Engineer: The target is a NifU-like protein from Planctomycetia: MRAYWSRFPQRTTTSYEADMPNEEEIYQEHILDHYEDPFHRGHLDGATHAHEEKNPLCGDIVRIELELDDEGKIRDCYFQGDGCVISQASASMLLEEMYGKTVQEAMSYRAEDMLELFGAKLTPNRQKCCLLGWKTLQQAVHSPVK

The starting minibinder is: VSLLRRILERRARRMRRAGREQGDTRPAEEFARLVAEARNDAELARIYAYFRRQGYFERYLRPQ

A model of the two together, with the target as the first chain:
């Protein structure tokens, strides 16, 4: 059975250890996946809330649009932006995580949670790039569109 | 749910989408099944490495 063959690596570690990617390699490919195939990049027709932030150090920009319902659920969310791979990929990861969650869940999401969601190790300056979308989201939930 | 599991589950969804477009979802379904059955991150990493080495990710997730 194909499933049995695919489970071969579980029986011993020595026969395939040279082929194992380290976690960092997997995280880097995940970042590129989100950069190249982002979650909901674009404009959200019918957005109820929106906010845009700029990273003053590098000029990266992330705008988030939310559709919140009367019960405080994020029914839909989109982002737009301009900047480095880190700021764009992290915005994609964050919105994919927040889709369908409540505003309360979004507000309780801390900066540390965002860094953990991103996965890859970052210098302090790159952490600010990673947190740009997170900061934008925290403001967007309080920013009704007119 | 661990970050590695979230990563692989997203990748499974992308492979299913590409498989439907290409008319063959069997590798994506096998990947998704193995990820769901994995008990820890070490098993998840082995599944990932196997599918990467066999070229399934390149075939379904990257323009060629």
């Amino acid at each position: 059975m194909r499933a049995y063959w695919s489970r071969f690596p579980q029986r011993t570690t020595t026969s395939y250890e040279a082929d194992m990617p380290n976690e960092e390699e997997i995280y880097q490919e995940h970042i590129l996946d989100h950069y190249e195939d982002p979650f909901h990049r674009g404009h959200l027709d019918g957005a109820t809330h929106a906010h845009e932030e700029k990273n003053p150090l590098c000029g990266d920009i992330v705008r988030i649009e939310l559709e919140l319902d009367d019960e405080g659920k994020i029914r839909d969310c989109y982002f737009q932006g301009d900047g480095c791979v880190i700021s764009q990929a992290s915005a994609s990861m964050l919105l994919e995580e927040m889709y369908g969650k409540t505003v309360q869940e979004a507000m309780s999401y801390r900066a540390e949670d965002m860094l953990e969601l991103f996965g890859a190790k970052l210098t302090p300056n790159r952490q600010k790039c990673c947190l740009l979308g997170w900061k934008t989201l925290q403001q967007a939930v309080h920013s009704p569109v007119k | 749910v661990s970050l590695l599991r979230r990563i692989l589950e997203r990748r499974a969804r992308r492979m299913r989408r590409a498989g439907r477009e290409q008319g063959d979802t069997r590798p994506a379904e096998e990947f998704a099944r193995l990820v769901a059955e994995a008990r820890n991150d070490a098993e998840l990493a082995r599944i990932y490495a196997y599918f990467r080495r066999q070229g399934y990710f390149e075939r379904y997730l990257r323009p060629q």

Analyst: All structures and binding outcomes here are computed, with no measurements behind them.

Engineer: In the first trial, would Tyr48Trp strengthen the binder's grip? Tyr48, on helix 3, touches target Pro21 and Ile26 and hydrogen-bonds to Glu29.

Analyst: Yes, predicted binding strengthens, making this the reference. Trp48 lies against target Pro21, Glu25, Ile26 and Glu29. Its larger ring probably covers this partly hydrophobic patch better.

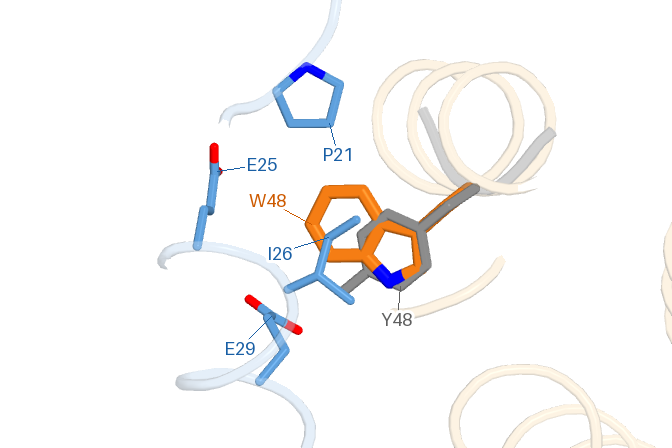
Tyr48Trp beside target Pro21, Glu25, Ile26 and Glu29, with the old side chain gray, the new one orange and target residues blue. The close-ups each come from a single predicted structure, whose polar contacts are dashed; the description keeps to bonds found in a majority of the models.

Engineer: Does Arg17Lys with Ala42Tyr bind more poorly than the reference? Arg17, on helix 1, pairs with target Asp37, while Ala42, on helix 3, grazes Met20.

Analyst: No, predicted binding is comparable, so the reference stays. Lys17 loses the salt bridge and Tyr42 meets target Tyr16. The changes may cancel, or both may matter little.

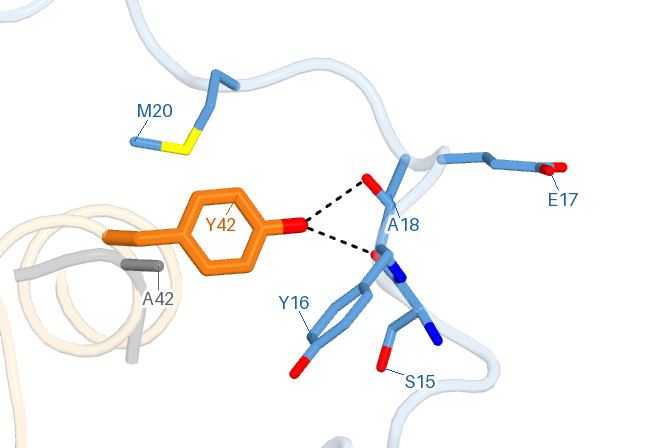
Ala42Tyr near target Tyr16 and Met20.

Engineer: Does Leu34Met compromise binding? Leu34, on helix 2, rests against target Trp5.

Analyst: No, it matches the reference in the predictions and is not kept. Met34 touches target Tyr4 and Phe8 instead, apparently trading one hydrophobic contact for a similar one.

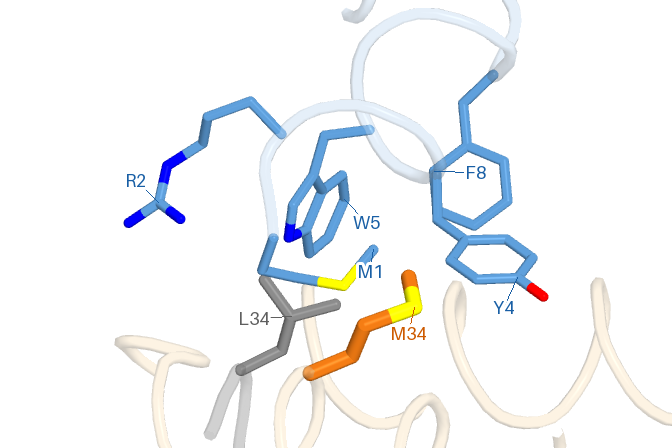
Leu34Met near target Tyr4, Trp5 and Phe8.

Engineer: Is Glu30Trp with Trp48Met a weaker or stronger partner? Glu30, on helix 2, touches target Tyr4, and Trp48 covers the Pro21 patch.

Analyst: Weaker, by prediction, so it is dropped. Trp30 still touches target Tyr4, but Met48 only brushes Pro21, Ile26 and Glu29. Losing the broad ring is a plausible cause, though Trp30 may contribute.

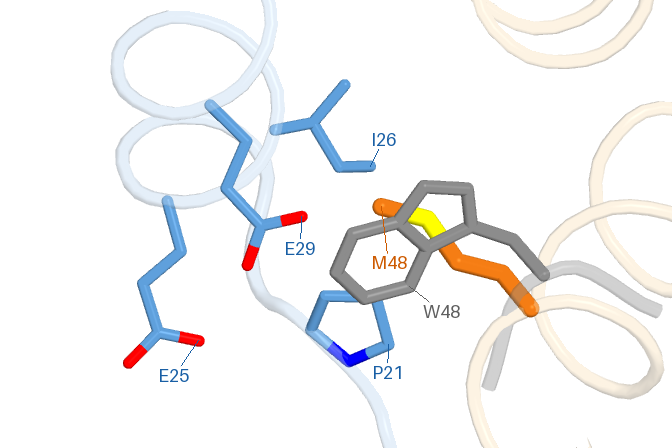
Trp48Met beside target Pro21, Glu25, Ile26 and Glu29.

Engineer: What do Ala45Phe and Arg46Glu, on helix 3, do together? Ala45 skims target Met20 and Pro21. Arg46 contacts Phe8, Tyr16 and Met20, with a hydrogen bond to Tyr16.

Analyst: Modelled binding becomes stronger, and both enter the reference. Phe45 reaches target Asn22, Glu23 and Ile26, while Glu46 meets Trp5. The ring may fill space that alanine leaves empty, but this trial cannot divide the credit.

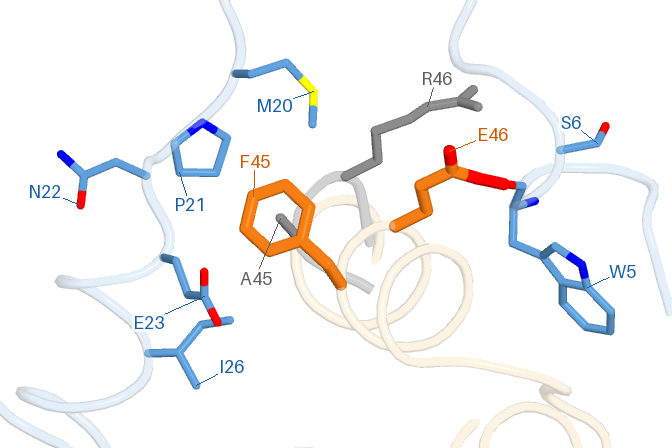
Arg46Glu and Ala45Phe near target Trp5, Asn22, Glu23 and Ile26.

Engineer: Would Leu4Lys with Arg53Glu tighten the grip? Leu4, on helix 1, touches target Ile26, and Arg53, on helix 3, sits near the target's Arg11.

Analyst: Yes, binding is predicted to strengthen, and both are kept. Lys4 retains the contact with target Ile26, pairs with Glu23 and hydrogen-bonds to Tyr27. Glu53 turns a repulsion from target Arg11 into a salt bridge. Better charge matching at either site could explain the gain.

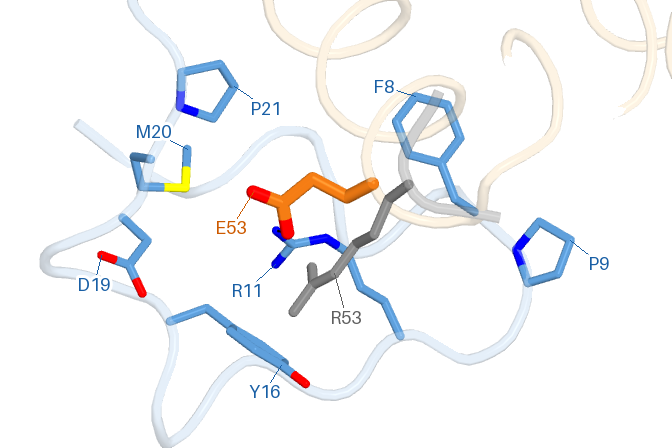
Arg53Glu near target Arg11, Asp19 and Pro21.

Engineer: Is Glu43Trp with Trp48Tyr a poorer binder? Glu43, on helix 3, touches target Tyr4, and Trp48 now also hydrogen-bonds to Glu29.

Analyst: Yes, the predictions say so, and the reference stands. Trp43 hardly reaches target Trp5. Tyr48 loses target Glu25 and the hydrogen bond, and binder Arg52 loses its bridge to Glu29. That fits the earlier preference for tryptophan at 48.

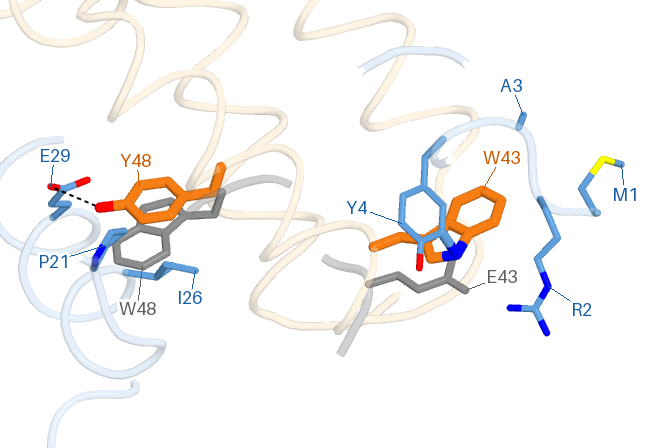
Trp48Tyr and Glu43Trp near target Tyr4, Pro21, Ile26 and Glu29.

Engineer: Do Leu3Phe and Lys4Ile compromise binding? Leu3, on helix 1, lies against target Tyr27 and Leu117, while Lys4 engages Glu23, Ile26 and Tyr27.

Analyst: Yes, severely in the model, so neither is kept. Phe3 adds contact with target Gly119, but Ile4 can form neither the salt bridge nor the hydrogen bond. That loss may be responsible, as may a poor fit of the bulkier Phe3.

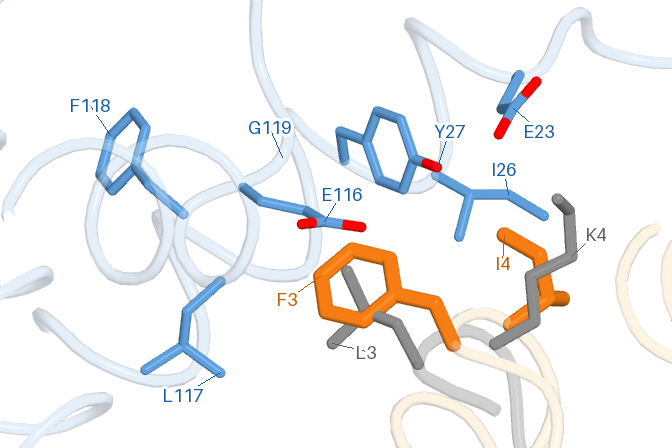
Leu3Phe and Lys4Ile near target Glu23, Ile26, Tyr27 and Leu117.

Engineer: Is Trp48Tyr with Arg52Phe weaker or stronger? Beside Trp48's patch, Arg52 on helix 3 touches target Pro21 and pairs with Glu25 and Glu29.

Analyst: Weaker, the predictions suggest, and it is set aside. Tyr48 keeps only target Pro21 and Ile26, and Phe52 only Pro21. Both let go of the glutamates, which probably costs the pair.

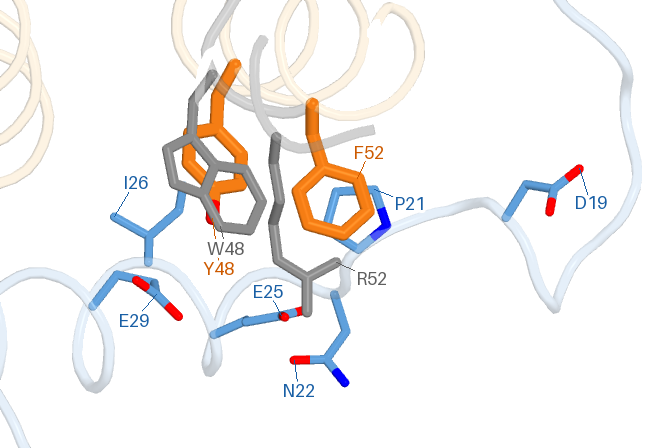
Trp48Tyr and Arg52Phe near target Pro21, Glu25, Ile26 and Glu29.

Engineer: What follows from Lys4Leu with Glu53Gln? The old residues form salt bridges with target Glu23 and Arg11, respectively.

Analyst: Predicted binding becomes weaker, so the reference holds. Leu4 touches only target Ile26, and Gln53 finds no lasting partner. Charge pairing seems useful, though the two sites remain unseparated.

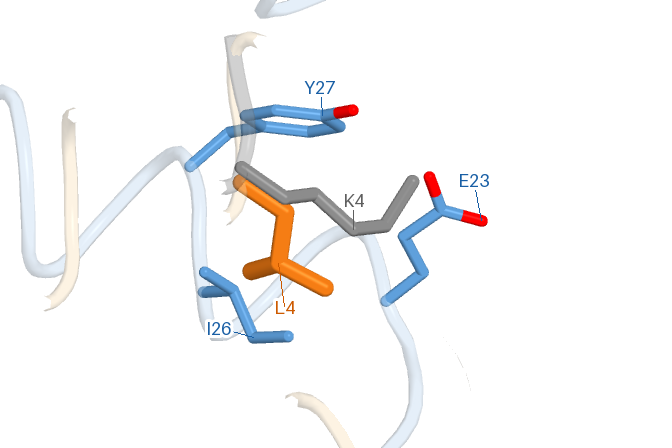
Lys4Leu beside target Glu23, Ile26 and Tyr27.

Engineer: Would Glu46Arg alone improve the grip? Glu46 currently makes a backbone hydrogen bond with target Trp5.

Analyst: No, computed binding stays roughly level, and Glu46 remains. Arg46 merely brushes target Phe8. Since reversing this substitution matters so little, Phe45 probably supplied the gain when the two arrived together.

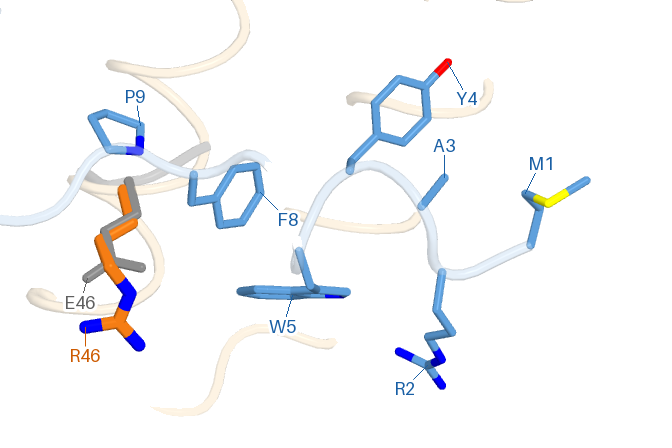
Glu46Arg near target Trp5 and Phe8.

Engineer: Does Arg17Gln with Arg52Tyr bind more poorly? Arg17 pairs with target Asp37, and Arg52 with Glu25 and Glu29.

Analyst: Yes, it is predicted to, and it is discarded. Gln17 has no stable contact, and Tyr52 touches target Pro21 and Glu29 without salt bridges. Removing positive charge opposite an acidic surface is the likely cost. The earlier Lys17 variant tolerates losing its bridge, which points tentatively to position 52.

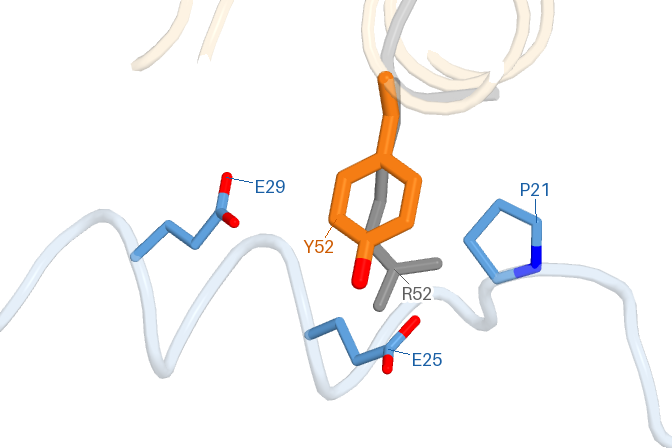
Arg52Tyr beside target Pro21, Glu25 and Glu29.

Engineer: Do Glu46Ala and Trp48Tyr compromise binding? Glu46 has its backbone bond with target Trp5, and Trp48 spans Pro21, Glu25, Ile26 and Glu29.

Analyst: Yes, modelled binding suffers, and the reference is unchanged. Ala46 just grazes target Phe8. Tyr48 again loses target Glu25 and the hydrogen bond to Glu29. Given position 46's tolerance of arginine, the smaller ring is the likelier cause.

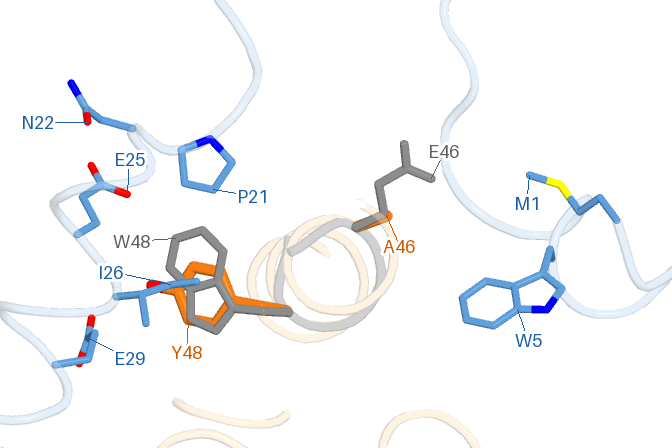
Trp48Tyr and Glu46Ala near target Trp5, Pro21, Glu25 and Glu29.

Engineer: Is Arg11Tyr with Ala49Tyr weaker or stronger? The binder's Arg11, on helix 1, pairs with target Glu29 and Asp33. Ala49, on helix 3, lightly touches Trp5 and Pro21.

Analyst: Far weaker by prediction, so it is dropped. Tyr11 touches target Asp33 without the salt bridges, while Tyr49 contacts Trp5, Met20, Pro21 and the Asp19 backbone. The contacts don't clearly explain so large a fall, though either ring might be too bulky.

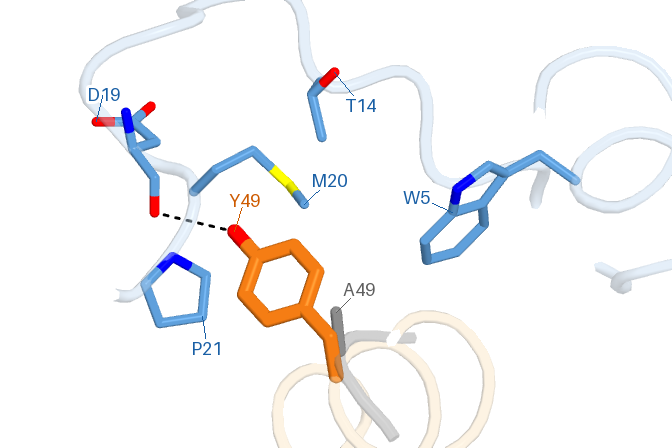
Ala49Tyr near target Trp5, Asp19, Met20 and Pro21.

Engineer: What is the consequence of Arg11Leu with Ala42Glu? Binder Arg11 holds those same bridges to target Glu29 and Asp33, and Ala42 has no stable contact.

Analyst: Predicted binding becomes stronger, and this is the new reference. Leu11 lies against target Glu29 and Asp33, Glu42 makes no lasting contact, and binder Arg10 gains salt bridges to Asp33 and Asp37. Leucine may free Asp33 for its neighbour, though an indirect effect of Glu42 is possible. Either way, losing Arg11's bridges seems insufficient to explain the previous trial.

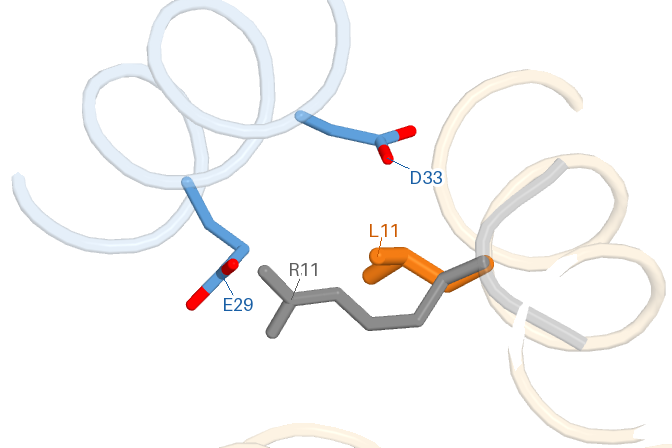
Arg11Leu beside target Glu29 and Asp33.

Engineer: Would Arg10Leu with Arg14Lys, both on helix 1, strengthen the grip? Arg10 pairs with target Asp33, Asp37 and Glu96 and hydrogen-bonds to His34. Arg14 pairs with Asp33 and Glu36.

Analyst: No, predicted binding is far weaker, and the reference stays. The variant cannot be placed reliably on the target, so its contacts are unknown. Arginine can bond to several partners at once, a role that leucine cannot fill and lysine may fill only partly.

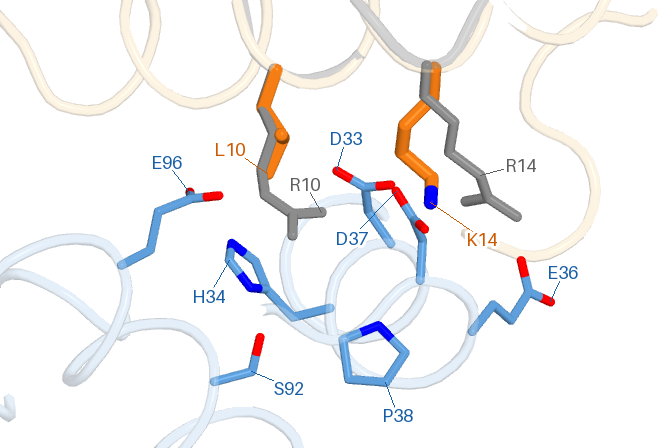
Arg10Leu and Arg14Lys, laid onto the reference's pose, near target Asp33, His34, Glu36, Asp37 and Glu96.

Engineer: Does Ile7Asn with Ala49Ser bind more poorly? Ile7, on helix 1, sits against target Tyr27 and His30, and Ala49 against Pro21.

Analyst: Yes, much more poorly in the predictions, and it is not kept. Its position on the target is also uncertain. Both substitutions put polar groups at nonpolar contacts and could destabilize their helices, so either may be responsible.

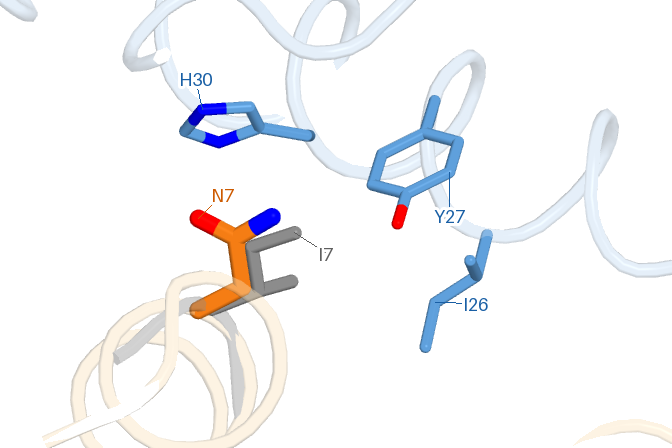
Ile7Asn, laid onto the reference's pose, near target Ile26, Tyr27 and His30.

Engineer: Which design is best overall?

Analyst: The one carrying Leu4Lys, Arg11Leu, Ala42Glu, Ala45Phe, Arg46Glu, Tyr48Trp and Arg53Glu. It is predicted to bind far better than the start, with a confidently modelled interface: VSLKRRILERLARRMRRAGREQGDTRPAEEFARLVAEARNDEELFEIWAYFREQGYFERYLRPQ

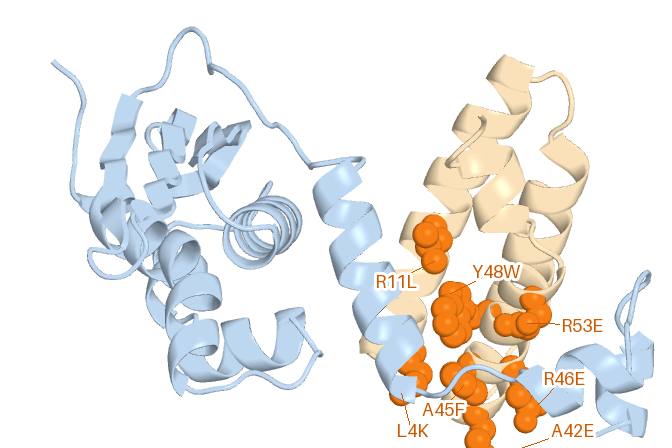
The final complex, with the target pale blue, the binder pale orange and side chains that differ from the start as orange spheres.

Engineer: What does this target want from a binder?

Analyst: The predictions favor positive charge around a hydrophobic centre. On binder helix 1, that means Arg10 and Arg14 facing the acidic cluster around target Asp33 and Asp37, and Lys4 facing Glu23. Aliphatic Leu3 and Ile7 lie against target Tyr27 and His30, and position 11 accepts leucine.

On helix 3, they favor large rings over the target's Pro21 region: Trp48 most clearly, and probably Phe45, with a small Ala49 alongside. Arg52 and Glu53 seem worth keeping, though their salt bridges are absent from the final model. Binder positions 34 and 46 tolerate some change.

The predictions disfavor smaller side chains at 48. On evidence from paired substitutions only, they also discourage removing the charge at 4, 10 or 52, adding aromatic rings at 3, 11 or 49, and placing polar residues at 7 or 49.